Q: What surface of the target does the binder cover?

A: It covers several strands and the adjoining loops of a quercetin dioxygenase-like cupin family protein from Actinomycetes, where hydrophobic side chains lie among charged ones. All structures and binding effects discussed here are computed, not measured.

Q: The target sequence is: MTEKTTSPVATGTTDWTPRDGAAPQAQRLLSGSGLTMVRISFRRGQILDEHRAPGPIFVQCLSGDIELDVDTSAGRETHRLPAGSVLHIEGSLRHRLTATDDSVVQVVLHRNVSGPAPS

The starting design, a 65-residue minibinder, is: NDDYDYYYPLKYSFMFDGKKIKVTAKINKKGDVEVEFKEEVSDSVIEEAKAVARIYYLLIYDPQQ

Co-folded model of the target and the binder:
């Protein structure tokens, strides 16, 4: 039988699994109703360059230190995310993450919510 | 049901050795990435462009859709 079997409970683990290169390593940890969770592992100096997500995102720095730049209607904001920090970004806003230390970040992507309309 | 069909192409740039590299990438549902550049680039740039494309694919597309 080939039907999709989905547990009501999804699990995942985080670890630091870096790659060499300018960009970090990213891996989907789990998918659940209305969300996907991604772990991103940075070596110090790696950059996840400017991009946007269609929906809102929650970002947590689990270890290390991340600098997050985000373009808002009022201008560019820079936010420091040391270990333990959390941040929420509305959908469709351009942002960039720069690791100022070897870091592990998890991101929750909201899949059923539209971001702010473009101006 | 169209695992070999491509998502819409991604256009982006990234910094490599102090130079801004512009790239068009397309990704199929199996995760195979093809990249295209406006100029000749090294193998290291090609590899990095594919890595960036895979990250953006993870961040944009819901695997359950």
């Amino acid at each position: 039988m080939t039907e999709k079997t989905t547990s009501p409970v999804a699990t995942g683990t985080t670890d630091w699994t870096p790659r060499d290169g300018a960009a970090p390593q990213a891996q989907r940890l789990l998918s659940g109703s209305g969300l996907t969770m991604v772990r991103i592992s940075f070596r110090r100096g790696q950059i996840l360059d400017e991009h946007r997500a269609p929906g809102p995102i929650f970002v947590q720095c689990l270890s290390g230190d991340i600098e997050l730049d985000v373009d808002t209607s009022a201008g560019r904001e820079t936010h420091r995310l040391p270990a333990g920090s959390v941040l929420h970004i509305e959908g469709s806003l351009r942002h960039r993450l720069t690791a100022t230390d070897d870091s592990v970040v998890q991101v929750v992507l909201h899949r059923n919510v539209s971001g702010p309309a473009p101006s | 049901n169209d695992d070999y069909d491509y998502y819409y192409p991604l256009k982006y740039s990234f910094m490599f050795d102090g130079k801004k590299i512009k790239v068009t990438a397309k990704i199929n549902k199996k995760g195979d990435v093809e990249v295209e550049f406006k100029e000749e680039v090294s193998d290291s740039v090609i590899e990095e462009a594919k890595a960036v494309a895979r990250i953006y694919y993870l961040l944009i597309y819901d695997p359950q859709q």

Where do they meet?

A: Mostly along the binder's helix. Its E48 forms a salt bridge with target R19, while its I55, Y56, L58 and L59 rest against the target. Each trial mutates the best binder so far, called the template.

Q: The first trial is V52A, at a helix valine that grazes target A23. What is the predicted effect on complex formation?

A: It is predicted to be essentially unaffected, so the template stays. Alanine also grazes target A23, though binder I60 loses a backbone hydrogen bond to target R111. Valine's extra bulk seems to contribute little.

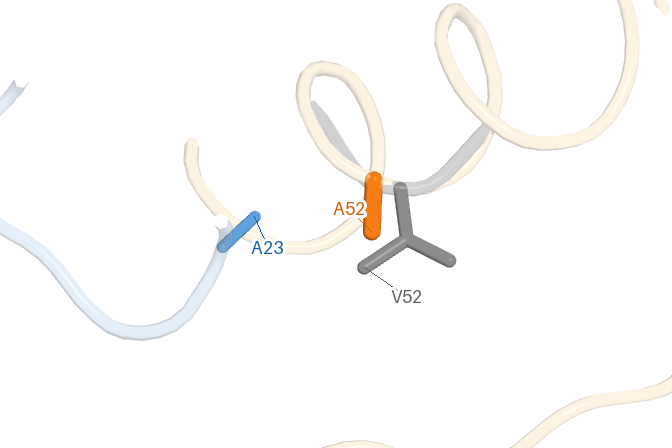
V52A beside target A23, with the old side chain gray, the new one orange and the target blue. Only one of the repeated predictions is pictured each time, with dashes for its possible hydrogen bonds; some don't hold up in repeat predictions, and the text doesn't count them.

Q: How would A51E with V52D change engagement? The old residues lightly touch target R19 and A23, respectively.

A: The pair is predicted to weaken engagement greatly. No reliable pose emerges. Two neighbouring carboxylates may be costly to shield from water here, but neither can be blamed individually.

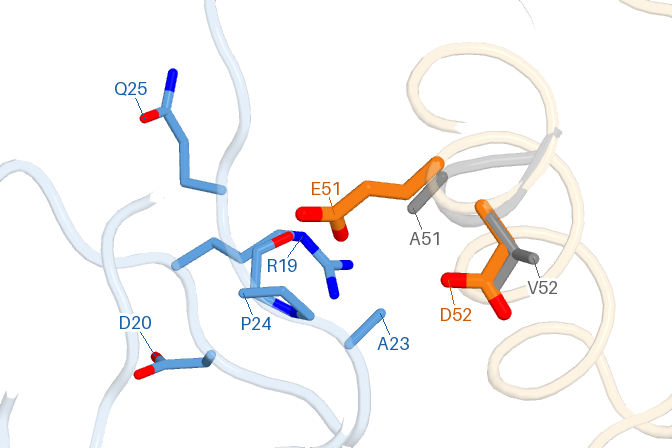
A51E and V52D laid onto the template's pose, near target R19, D20 and A23.

Q: Up, down or flat for Y61I? This tyrosine's backbone hydrogen-bonds to target R111.

A: Flat, in the prediction, and it is not kept. Isoleucine makes no lasting contact. Binder L58 and I60 also lose their backbone bonds to target R111, and binder P63 leaves target R28. A new salt bridge from binder D62 to target R111 may compensate.

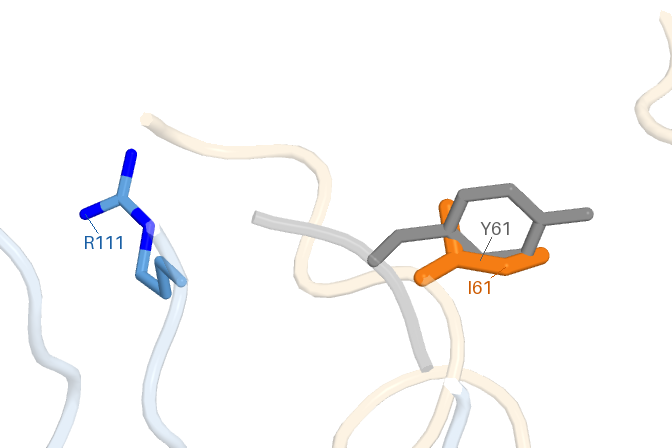
Y61I beside target R111.

Q: Is L58H with D62R likely to hurt? Binder L58 lies against target A26 and Q27 and bonds through its backbone to target R111, which binder D62 also touches.

A: Yes, it is predicted to hurt. The binder cannot be placed with confidence. A more polar side chain at 58 could spoil packing, or the new arginine could repel target R111.

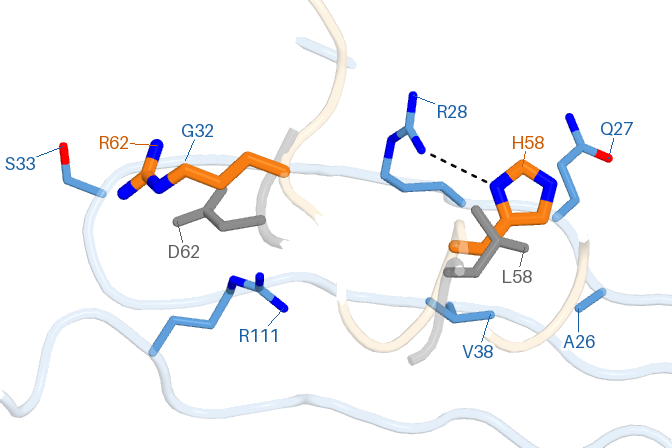
L58H and D62R near target A26, Q27, R28 and R111.

Q: Next come Y56F and Q64N. Binder Y56 sits against target L48 and H51 and hydrogen-bonds to the backbone of target D49 and E50; Q64, in the binder's tail, rests on target S31. What is the predicted consequence?

A: Improvement, and this becomes the template. Phenylalanine keeps the ring contacts without the hydrogen bonds, asparagine only brushes target S31 and G32, and binder E48 stops packing against target A22. The hydroxyl appears dispensable, but these contacts do not explain the gain.

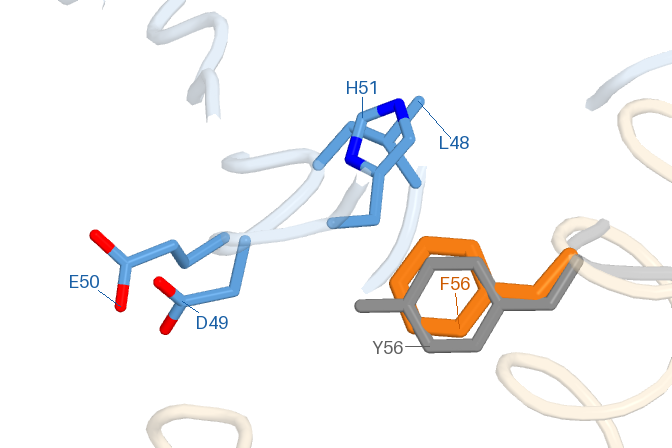
Y56F beside target L48, D49, E50 and H51.

Q: How would you classify Y7W with F56Y? Binder Y7 is a loop residue without stable target contact, and F56 lies against target L48 and H51.

A: Neutral for predicted affinity, so neither is kept. Tryptophan finds no steady partner, tyrosine regains a bond to the backbone of target D49, and binder E48 packs against target A22 again. Either ring seems acceptable at 56.

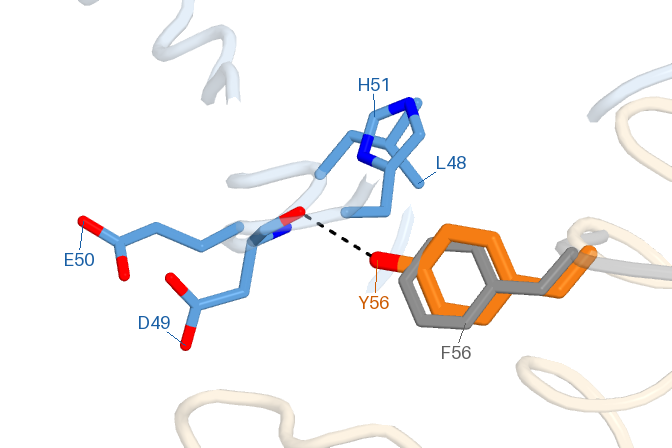
F56Y beside target L48, D49, E50 and H51.

Q: What does A51V do to complex formation? The alanine only just reaches target R19.

A: Complex formation is predicted to be favoured, and V51 joins the template. Valine packs against target R19, and binder E48 recovers its packing against target A22. A somewhat larger nonpolar group probably suits the arginine's hydrocarbon stem.

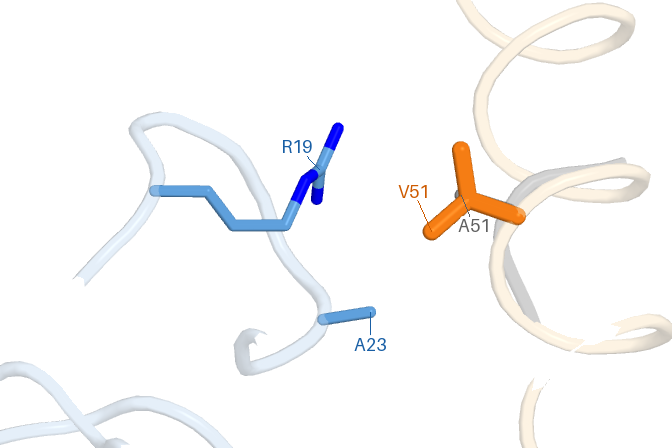
A51V near target R19 and A23.

Q: How would E34I, A49G, F56K and D62E together change engagement? Binder E34 and A49 lack steady contacts, F56 meets target L48 and H51, and D62 leans on target R111.

A: They weaken modelled engagement sharply. Positions 34 and 49 still make no steady contact, and binder E62 adds a salt bridge to target R111. Lysine bonds to the backbone of target D49 and E50, but the ring's packing is gone. That loss may be responsible, though glycine could also loosen the helix.

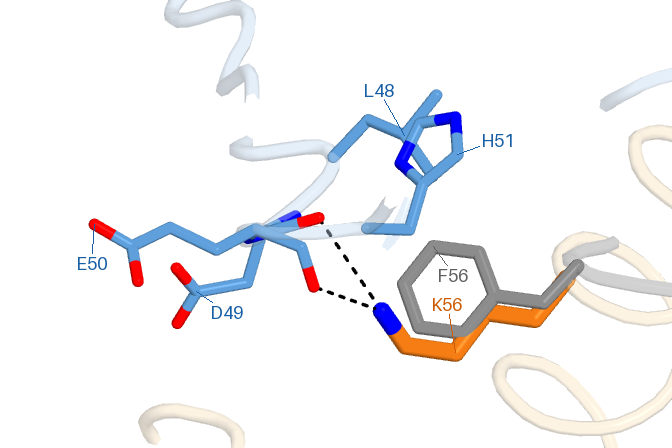
F56K beside target L48, D49, E50 and H51.

Q: Does binding go up, down or stay flat with D62E and N64L? The aspartate rests on target R111, and the asparagine skims target S31.

A: Predicted binding goes down. Glutamate keeps the packing and forms a salt bridge with target R111, while leucine has no stable contact. The added bridge apparently cannot offset whatever the pair costs.

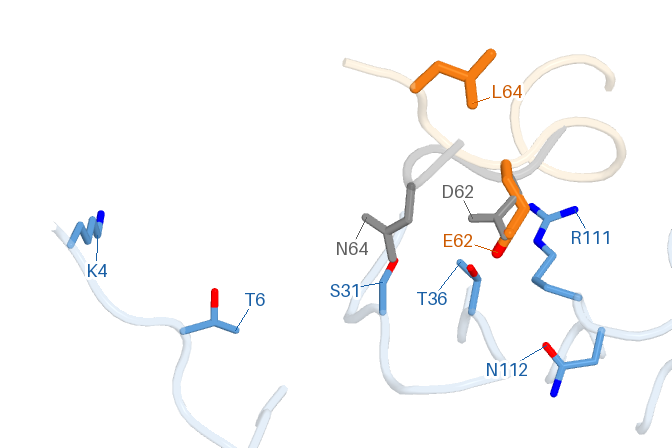
D62E and N64L near target S31, T36 and R111.

Q: Is N64Y alone likely to hurt, given that light touch on target S31?

A: Yes, it is expected to hurt on this template. Tyrosine settles against target S31, but binder P63 loses its packing against target R28. Fitting the ring there may pull the tail out of place.

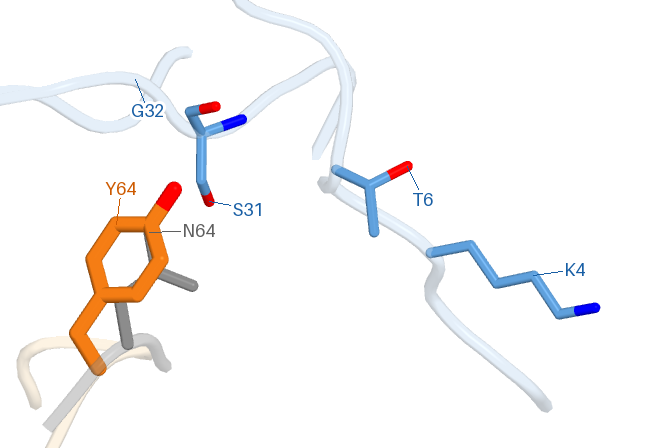
N64Y near target S31 and G32.

Q: Now take E48D with D62R. Binder E48 bridges to target R19, packs against target G21 and A22, and bonds to the backbone of target A22 and A23; binder D62 touches target R111. What is the consequence, briefly?

A: A steep predicted decline, with no dependable pose. Aspartate keeps the charge but may be too short for the whole network. However, D62R also appears in an earlier unfavourable pair, so the cause is unresolved.

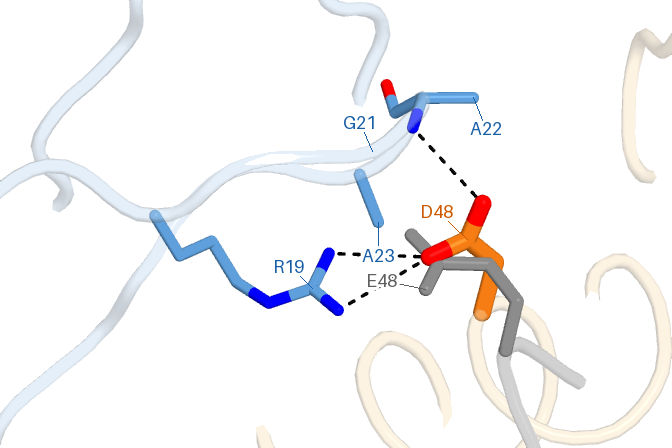
E48D beside target R19, G21, A22 and A23.

Q: Is E48L with D62P, replacing those same residues, affinity-enhancing, affinity-reducing or neutral?

A: Strongly affinity-reducing, by prediction. The binder has no trustworthy placement. Leucine cannot make glutamate's polar bonds, and proline may distort the end of the helix; either could matter.

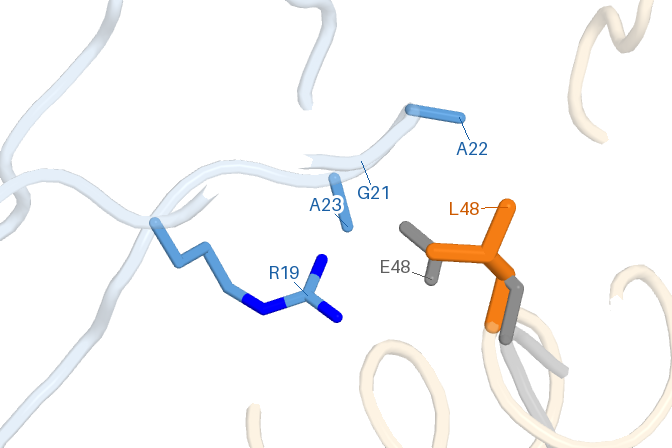
E48L laid onto the template's pose, beside target R19, G21, A22 and A23.

Q: What happens to complex formation with Y6R, K20R, K26L and N64Y? Of the old residues, only N64 has even a light steady contact, with target S31.

A: It is predicted to be favoured, and all four enter the template. Binder R6 and L26 have no steady partners. On the binder's strands, R20 forms a salt bridge with target D49, despite lying near the like charge of target R96, and S13 gains a hydrogen bond to that aspartate.

Binder Y64 now lies against target P54, G55 and R111 and bonds to the glycine's backbone. Binder D62 bridges to target R28 as binder P63 leaves it, and binder I55 loses target P24 and L48. Since N64Y alone is unfavourable, its effect may depend on this different seating, but no single mutation can take the credit.

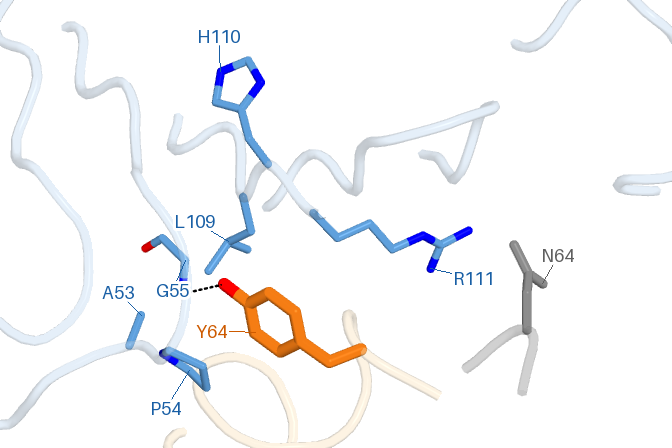
N64Y with the old binder laid onto the new pose, near target P54, G55 and R111.

Q: How would L58R with I60M alter engagement? Binder L58 now covers target A26, Q27, R28 and V38, while I60 brushes target R52 and P54.

A: Predicted engagement is far weaker, and no convincing pose remains. Arginine beside target V38 and the positive R28 is a plausible mismatch, although methionine's share is unknown.

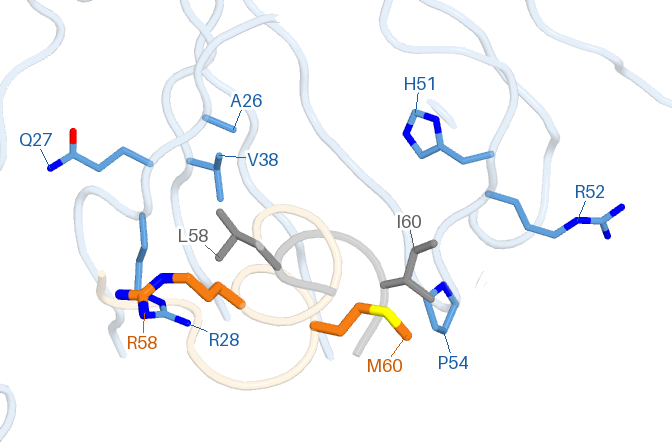
L58R and I60M laid onto the template's pose, near target R28, V38, R52 and P54.

Q: Up, down or flat for S13I with F56W? The serine hydrogen-bonds to target D49, and the phenylalanine contacts target L48 and H51.

A: Far down, as computed. Isoleucine loses the hydrogen bond and merely grazes target D49 and E50. Tryptophan keeps the ring's partners, binder R20 gains a bridge to target E50, and binder I55 regains target P24 and L48. The lost bond or the oversized ring may outweigh these additions.

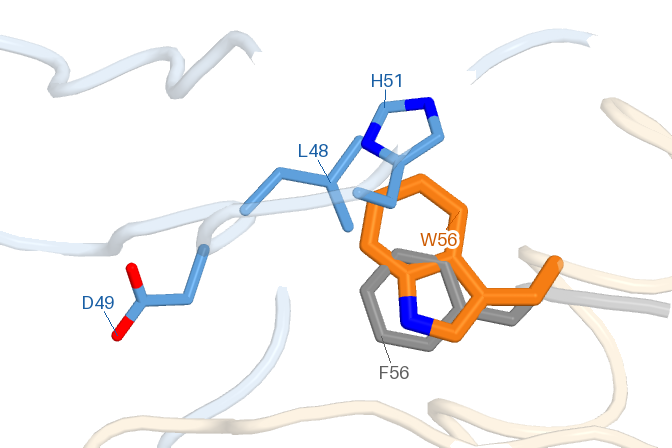
F56W beside target L48, D49 and H51.

Q: Are F14Y, E48D, L58V and L59Y together likely to hurt? Binder F14 skims target A22 and D49, and E48 holds the target's R19 loop. Binder L58 covers target A26 to R28 and V38, and L59 meets target V38 and L109.

A: Yes, they are predicted to hurt badly. The pose shifts. Binder Y14 rests on target A22, and D48 keeps its salt bridge but loses the bond to target A23. Binder Y59 meets target H51 and L109, and both it and V58 make backbone bonds to target R111 while leaving target V38. Binder D62 loses its bridge to target R28. Despite some new packing elsewhere, the helix probably fits less well.

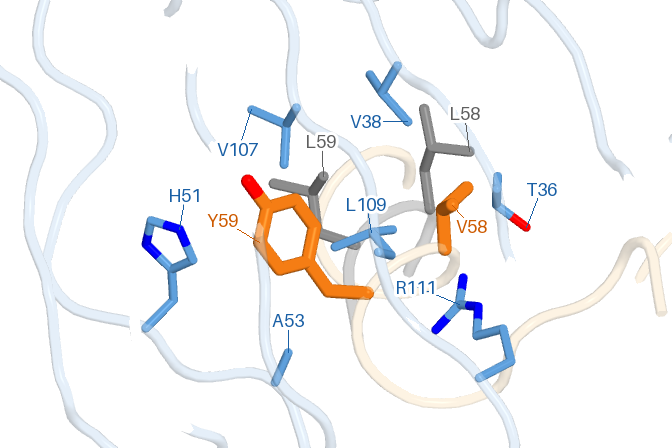
L59Y and L58V near target V38, H51, L109 and R111.

Q: How would you classify M15I with L58I? Binder M15, on a strand, contacts target I47, and L58 spans target A26, Q27, R28 and V38.

A: Affinity-enhancing, in the prediction, and both join the template. Binder I15 stays against target I47, while I58 packs only against target V38. The branched side chains may fit more neatly, but the contacts alone do not account for the gain.

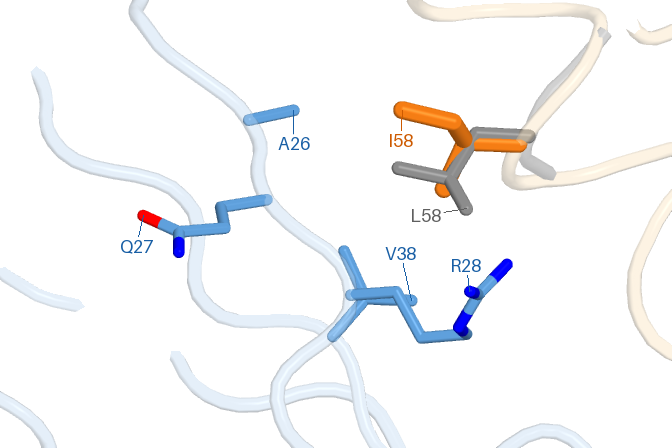
L58I near target A26, Q27, R28 and V38.

Q: What about complex formation with R20H and L59N? Binder R20 pairs with target D49 near target R96, and L59 rests on target V38.

A: It is predicted to be heavily disfavoured, so the template stands. No pose is reliable. Mostly neutral histidine would probably give up the salt bridge, and asparagine would put a polar group against a hydrophobic surface.

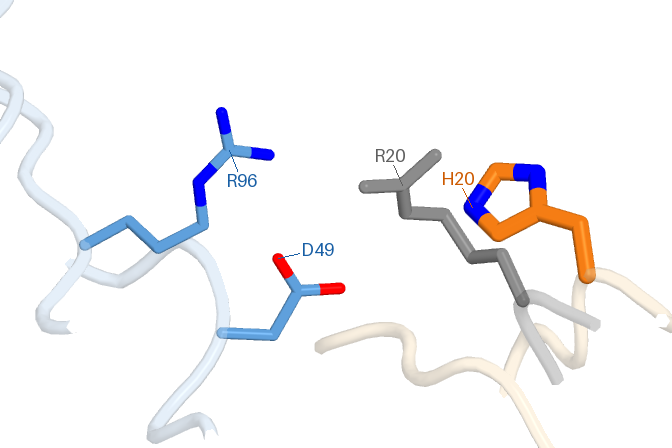
R20H laid onto the template's pose, near target D49 and R96.

Q: Which design is best overall?

A: The one carrying Y6R, M15I, K20R, K26L, A51V, Y56F, L58I and Q64Y relative to the start: NDDYDRYYPLKYSFIFDGKRIKVTALINKKGDVEVEFKEEVSDSVIEEAKVVARIFYILIYDPYQ

It is predicted to bind far better than the starting design, with a confidently modelled interface.

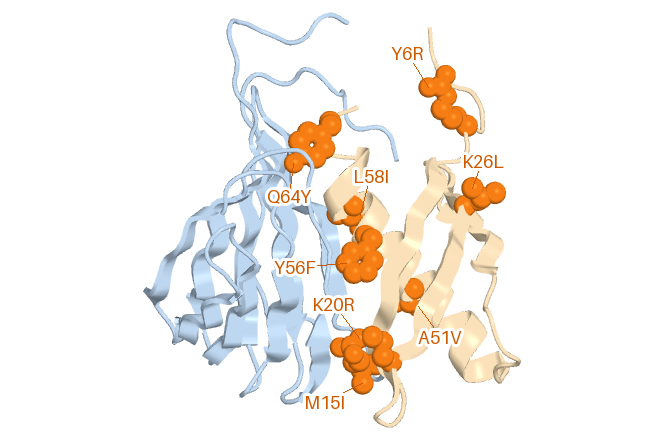
The final complex, with the target pale blue, the binder pale orange and side chains that differ from the start as orange spheres.

Q: What does this target want from a binder?

A: Along the helix, the predictions favour glutamate at 48 for target R19 and the nearby backbone, valine at 51 against that arginine, and phenylalanine or tyrosine at 56 for target L48 and H51. They favour aliphatic side chains at 55, 58 and 59, over target A26 and V38.

Around that core, the preferred design offers S13 and R20 to target D49, I15 to target I47, and D62 to target R28. Its tail sets P63 against target T36 and L109, and Y64 against target P54 and G55, though that tyrosine's value seems to depend on context.

The predictions argue against acids at 51 and 52, shortening or neutralising 48, lysine or tryptophan at 56, polar replacements at 58 and 59, and arginine at 62. These warnings come from combined mutations, so each is tentative.